Q: The target is a pyridoxamine 5'-phosphate oxidase N-terminal domain-containing protein from Chloroflexota.

Its sequence: MKHKVIPLKQERPFFSKDYGINPHQESGLLSWDWISERMKNSRNYWVSSTQLDGKPHVAPVWGVFTDNFLFFGTSKNSRKAKNFLNNKATIIHLESGDETVIFEGEAEPVKDFLTLSKISTLYGQKYPGYEPPPEFEPGTILFAVKPITVFAWTEADFLNTPTRWKFM

The starting minibinder: MPTVEELLARAREVAKDHPPLRENLALTAGYVDQLMERARAARGSDGPQADALTAYARRQLEVWIVGGRQVLREDAEEARRQ

Backbone model:
């Protein structure tokens, strides 16, 4: 079962000339390790979803980043769960604009025991006051967010750090 | 009522010939060890908390054993179709 992906391409994202970013400069691009460490160490993640009428919905969640996927659990009756069951497209971002990470991806329910058990354990270790059972509570859906495109930059070095990673 | 140690032994038997289950069980066992360490630390000052952590550790393993046996059944069914 495969909640495992490899980042394939690091590149300069497109910006209009007004930003002063040199599209041909490769120095200063952020490594996948830089992004992965920040995804792993974040306590909260902001998760977007699309309602049936096309309106956006955003909420913060706890989550576990492992194998380049973000996993988060939510009530099956939550707005975000209903939205993702209809439209899996999502954007995830970290809490700060000073070290920006933006994850464009797809959220799909996790059903296999091996993944549920692994993520339940990692949740209990990451959030000691929340200790879910190996298959999570009844009425919970665990979502796995597969990355498609990830953007990152630092505000402190905006001219050199804007980076786009693509996944196949 | 089985002890945490007895449940660990049962879980190891479930996983013994299945590398993905062995790897997964190592994670669960490590977490159970942490829970039992916390239970021991609470024993003298908060007996009800120590009992709750111990019961929770047992439940982790009980649920794991049921799920692990289901993985073995599902893999056996998949192998028969191939």
């Amino acid at each position: 079962m495969k909640h495992k992906v490899i980042p394939l391409k690091q590149e300069r994202p497109f910006f209009s000339k007004d930003y002063g970013i040199n599209p041909h400069q490769e120095s200063g691009l952020l490594s996948w390790d830089w992004i992965s460490e920040r995804m792993k160490n974040s306590r909260n993640y902001w998760v977007s979803s699309t309602q049936l009428d096309g309106k956006p919905h955003v909420a913060p969640v706890w989550g576990v980043f492992t194998d380049n996927f973000l996993f988060f659990g939510t009530s099956k009756n939550s707005r975000k769960a209903k939205n993702f069951l209809n439209n899996k497209a999502t954007i995830i971002h970290l809490e700060s604009g000073d070290e920006t990470v933006i994850f464009e991806g797809e959220a799909e329910p996790v059903k296999d025991f091996l993944t549920l058990s692994k993520i339940s354990t990692l949740y209990g270790q990451k959030y000691p006051g929340y200790e879910p059972p190996p298959e999570f509570e009844p009425g919970t859906i665990l979502f796995a967010v597969k990355p498609i495109t990830v953007f990152a930059w630092t505000e402190a070095d905006f001219l050199n750090t804007p980076t786009r990673w693509k996944f196949m | 009522m089985p002890t945490v140690e007895e449940l660990l032994a049962r879980a190891r038997e479930v996983a013994k010939d299945h590398p993905p289950l062995r790897e997964n069980l190592a994670l669960t066992a490590g977490y159970v060890d942490q829970l039992m360490e916390r239970a021991r630390a609470a024993r003298g000052s908060d007996g009800p908390q120590a009992d709750a952590l111990t019961a929770y550790a047992r439940r982790q393993l009980e649920v794991w054993i049921v799920g692990g046996r289901q993985v073995l059944r599902e893999d056996a069914e998949e192998a028969r179709r191939q």

A: All structures and outcomes here are computed, not measured.

Q: What does N24L do to the binder?

A: The calculation is indifferent to it, so the starting design remains the incumbent. N24, on the binder's second helix, touches the target's L114 and hydrogen-bonds to its backbone and to S117. Leucine gives up both bonds but lies against L114, S117 and K118, which may be an even trade.

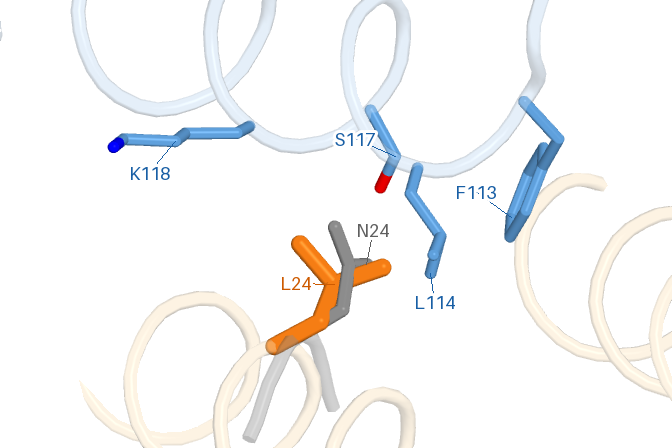
N24L beside target residues F113, L114, S117 and K118, with the old side chain gray, the new one orange and the target's residues blue. These views use one predicted model apiece and draw its polar contacts as dashes; the text follows the consensus of the predictions, so the two can differ.

Q: And Y31N, on the same helix?

A: That is disfavored, and asparagine is not kept. The tyrosine covers the target's T121, G124 and Q125, whereas asparagine only grazes T121. The binder's L27 gains contact with T121, but apparently cannot replace a broad ring lying over the small residues of this target helix.

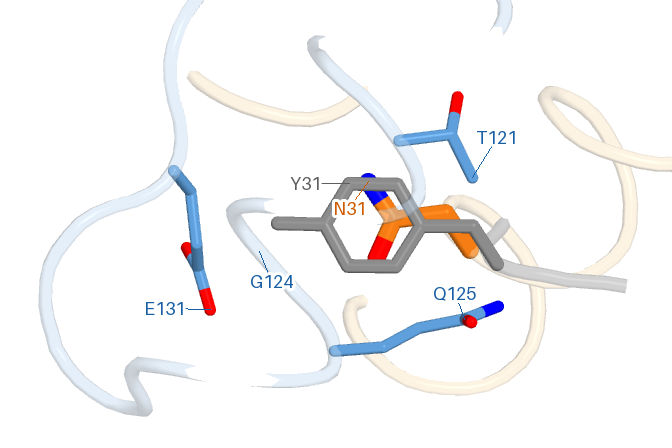
Y31N with target residues T121, G124, Q125 and E131.

Q: How does P20W fare?

A: The calculation strongly disfavors it, so proline stays. Near the start of the second helix, P20 just brushes the target's L114. Tryptophan makes fuller contact, but the binder's L21 loses L114, and N24 loses both hydrogen bonds. New contacts from the binder's R59 to P134, and from Q60 to S120 and T121, do not compensate. The bulky ring seems to shift how the binder sits.

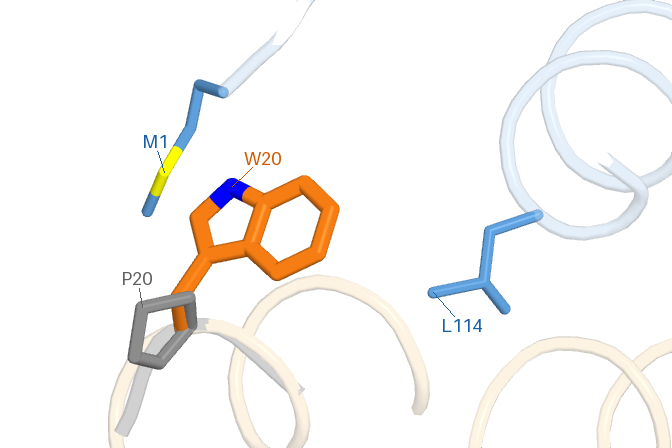
P20W with target residues M1 and L114, the old binder laid onto the new pose.

Q: What about Y56F, on the third helix?

A: This variant is favored and becomes the incumbent. Y56 rests on E131 in a target loop and hydrogen-bonds to the backbone of E131 and P132. Phenylalanine keeps the resting contact without the bonds. The contacts alone do not explain the gain, though the hydroxyl may have cost more to strip of water than its bonds repaid.

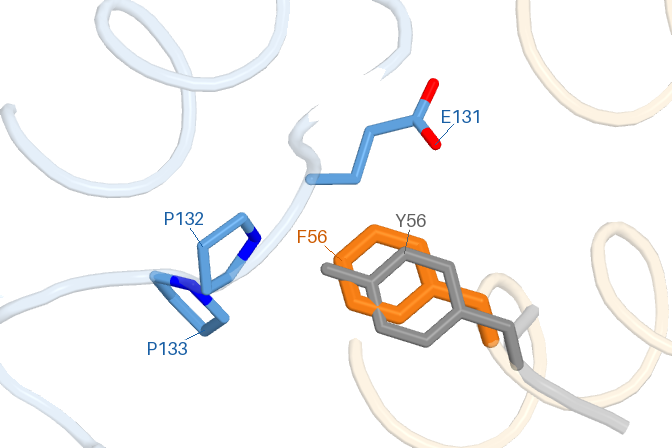
Y56F with target residues E131, P132 and P133.

Q: What happens with T28I?

A: It is heavily disfavored, and the incumbent stands. T28, on the second helix, makes glancing contact with the target's S117 and T121, while isoleucine presses against T121. No listed loss accounts for so large a drop; there may be too little room for the bigger side chain.

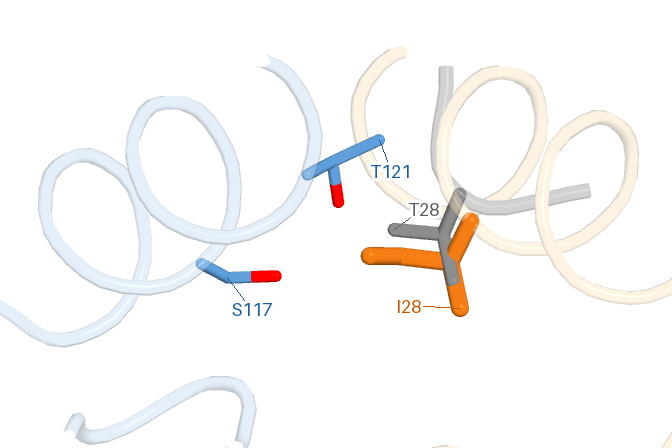
T28I with target residues S117 and T121.

Q: And Q60Y?

A: The calculation favors it, and it joins Y56F in the incumbent. Here Q60, on the third helix, hardly reaches the target's P133. Tyrosine stacks against P133 and P134 and hydrogen-bonds to S120 and to both the side chain and backbone of T121. Aromatic rings pair well with prolines, and this one probably helps by bridging the target's loop and helix.

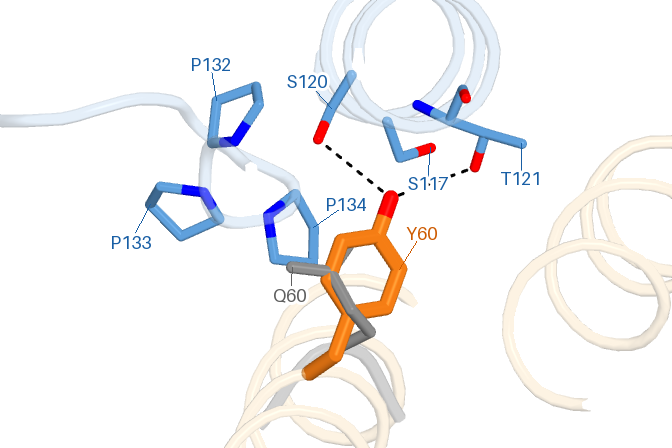
Q60Y with target residues S117, S120, T121, P132, P133 and P134.

Q: How does Y60N compare?

A: Asparagine is disfavored, so tyrosine stays. It keeps contact with the target's P134 but loses P133 and the hydrogen bonds to S120 and T121. It looks too short to span the gap.

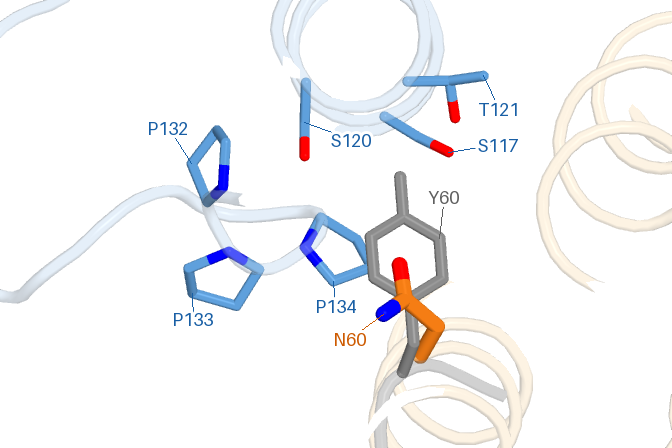
Y60N with target residues S117, S120, T121, P132, P133 and P134.

Q: Back on the second helix, what does T28N do?

A: It too is disfavored and dropped. Asparagine turns a faint touch on the target's T121 into a hydrogen bond, and the binder's L27 also meets T121, so the contacts give no obvious cause. With both a polar and a nonpolar replacement losing, threonine's compact shape may be what suits this spot.

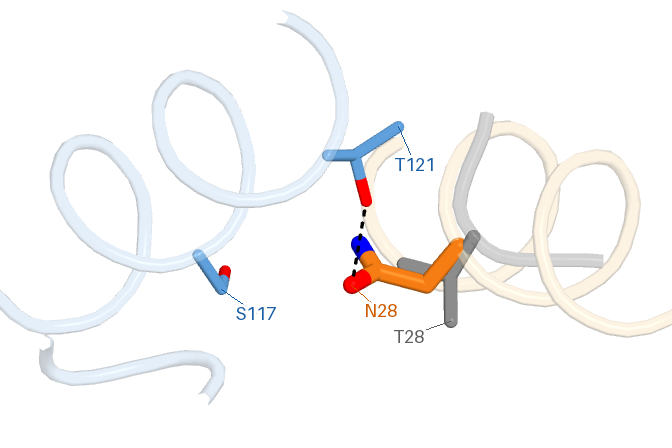
T28N with target residues S117 and T121.

Q: What is the result for Y60R?

A: The calculation disfavors it against the tyrosine incumbent. Arginine still hydrogen-bonds to the target's S120 and T121, touches S120 and P134, and adds a bond to the backbone of P132. However, it loses P133 and the T121 backbone bond. Reach and hydrogen bonding seem insufficient without a rigid ring against both prolines.

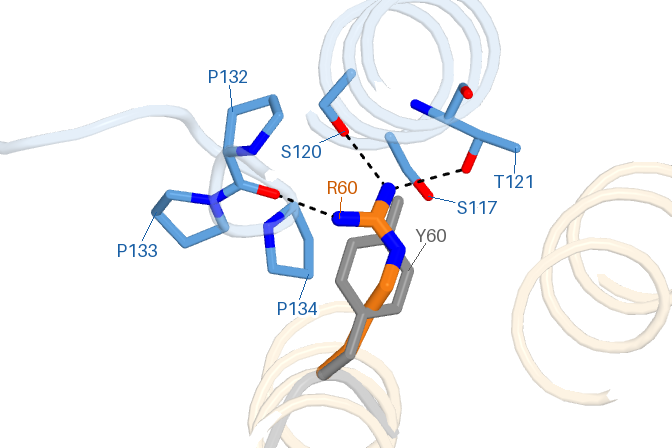
Y60R with target residues S117, S120, T121, P132, P133 and P134.

Q: And G67F, further along the third helix?

A: Disfavored, so glycine remains. G67 only skims the target's F113. Phenylalanine contacts F113 and E135, while the binder's Y60 loses its hydrogen bonds to T121. The added bulk may wedge the helix away from its preferred position.

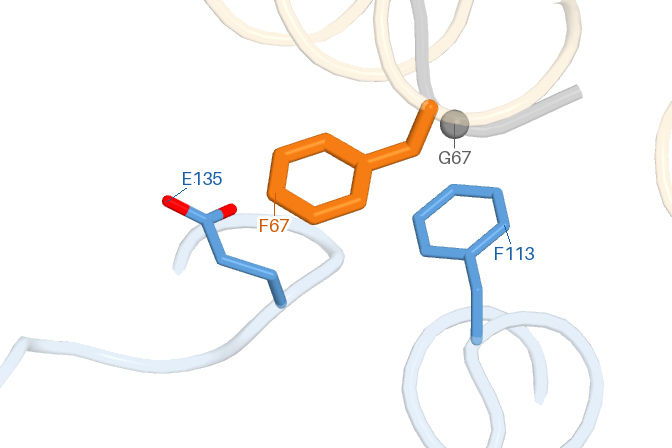
G67F with target residues F113 and E135.

Q: How does V71P come out?

A: It is disfavored by a wide margin and discarded. V71 sits against the target's F113, but with proline the prediction yields no reliable arrangement of the complex, so there are no new contacts to read. Proline lacks the backbone NH a helix needs and probably distorts the third helix.

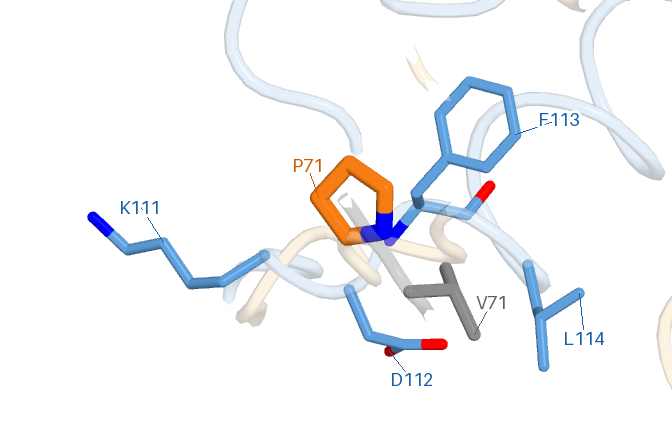
V71P with target residues K111, D112, F113 and L114, the variant laid onto the earlier design's pose.

Q: What about F56H?

A: It is neither favored nor disfavored, and the incumbent keeps phenylalanine. Histidine rests on the target's E131 just as phenylalanine does, suggesting that a flat ring serves here even when it is fairly polar.

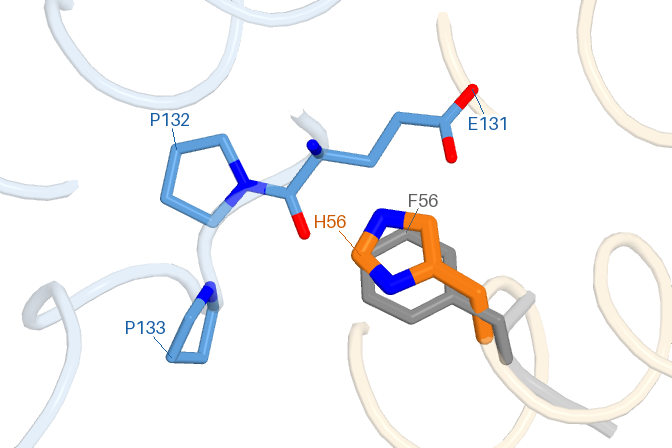
F56H with target residues E131, P132 and P133.

Q: What does L27R do?

A: The calculation rates it about level, so leucine stays. L27, on the second helix, leans on the target's K118. Arginine keeps that contact and adds T121, but brings its positive charge near the lysine's. The binder's Y60 also exchanges its T121 hydrogen bonds for plain contact. Gains and costs may cancel.

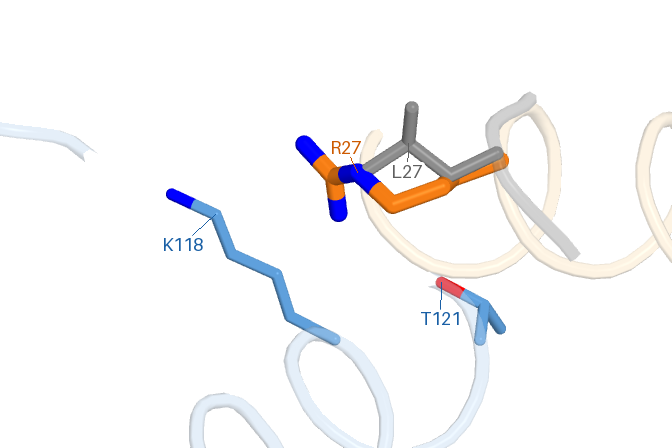
L27R with target residues K118 and T121.

Q: And L27W?

A: Again there is no preference, and the incumbent is unchanged. Tryptophan retains the target's K118 and reaches L122. The binder's Q34 meets Q125, while Y60 touches T121 without bonding to it and bonds to the backbone of S117 instead. Position 27 appears tolerant, with little reward for extra size.

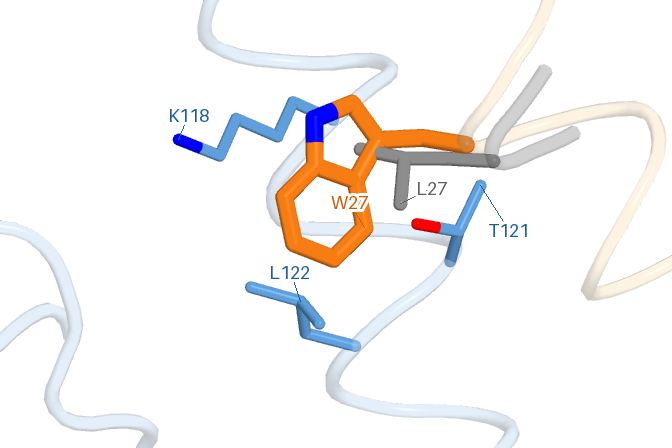
L27W with target residues K118, T121 and L122.

Q: How does F56L fare?

A: Leucine is disfavored and not carried forward. It replaces firm contact with the target's E131 by light touches from E131 to P134. The binder's L21 loses L114, and Y60 loses its T121 bonds, although Y60 gains S120 and a bond to the P132 backbone, and R59 gains P134. Since histidine holds level, ring shape probably matters more than hydrophobicity.

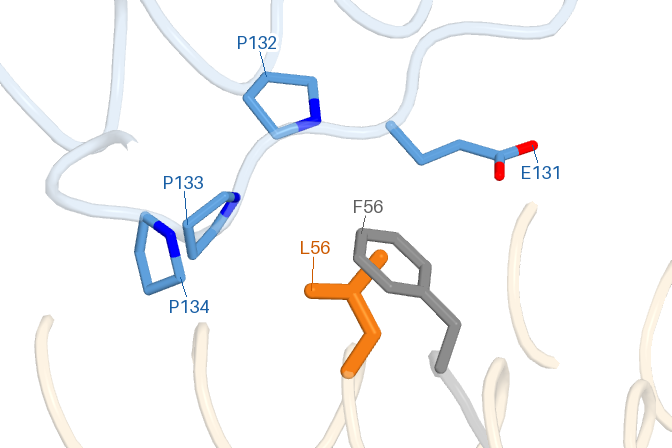
F56L with target residues E131, P132, P133 and P134.

Q: What happens with V63L?

A: The calculation favors it, making it the new incumbent. Both side chains reach from the third helix to the target's P134. The binder's Q34 gains contact with Q125, and Y60 now leans on T121 without its bonds there, so those bonds appear dispensable. Leucine may fit the proline more snugly and suits a helix better than valine, though the contacts do not settle the cause.

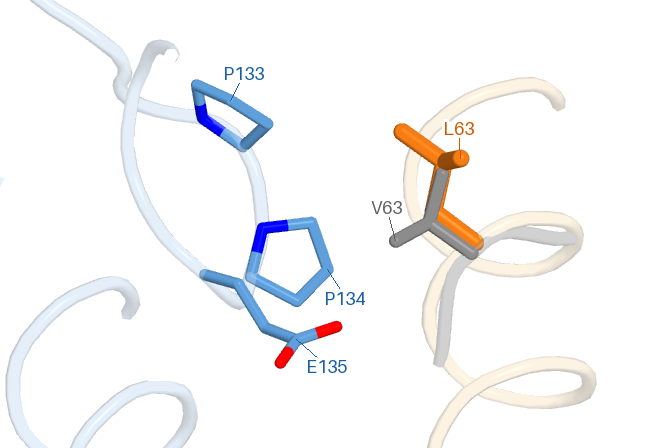
V63L with target residues P133, P134 and E135.

Q: Which design is best overall?

A: Y56F/Q60Y/V63L, which the calculation strongly favors over the start, with a confidently predicted interface.

Its sequence: MPTVEELLARAREVAKDHPPLRENLALTAGYVDQLMERARAARGSDGPQADALTAFARRYLELWIVGGRQVLREDAEEARRQ

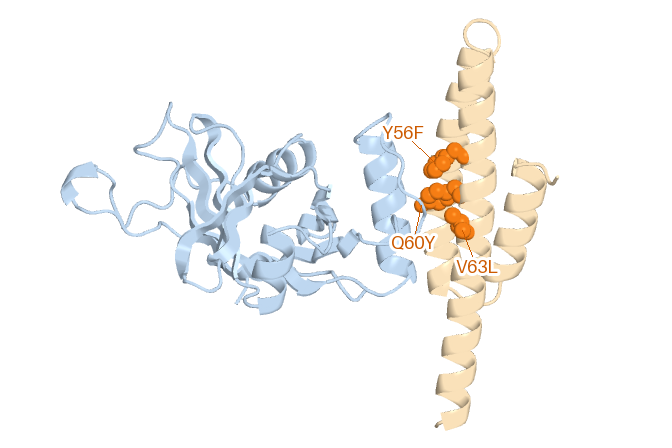
The final complex, with the target pale blue, the binder pale orange and the side chains that differ from the start as orange spheres.

Q: What does this target want from a binder?

A: The predictions favor two helices covering the target's helical stretch from F113 to Q125 and its loop from E131 to P134. On the binder's third helix, they favor a flat ring at 56 against E131, either phenylalanine or histidine. Position 60 does best with tyrosine, touching T121, P133 and P134 and hydrogen-bonding to S120 and the S117 backbone. Leucine at 63 covers P134, while W64 and V71 meet F113.

On the binder's second helix, Y31 supplies a broad ring over T121, G124 and Q125. Position 24 accepts asparagine or leucine beside L114 and S117, and 27 accepts leucine, arginine or tryptophan beside K118. L21 touches L114, Q34 hydrogen-bonds to Q125 and R38 forms a salt bridge with E131, though these three, like W64, are never varied.

The predictions argue against enlarging the binder's P20, T28 or G67, removing the rings at 31, 56 or 60, or putting proline at 71. They tend to favor well-fitted side chains over added bulk or extra hydrogen bonds alone.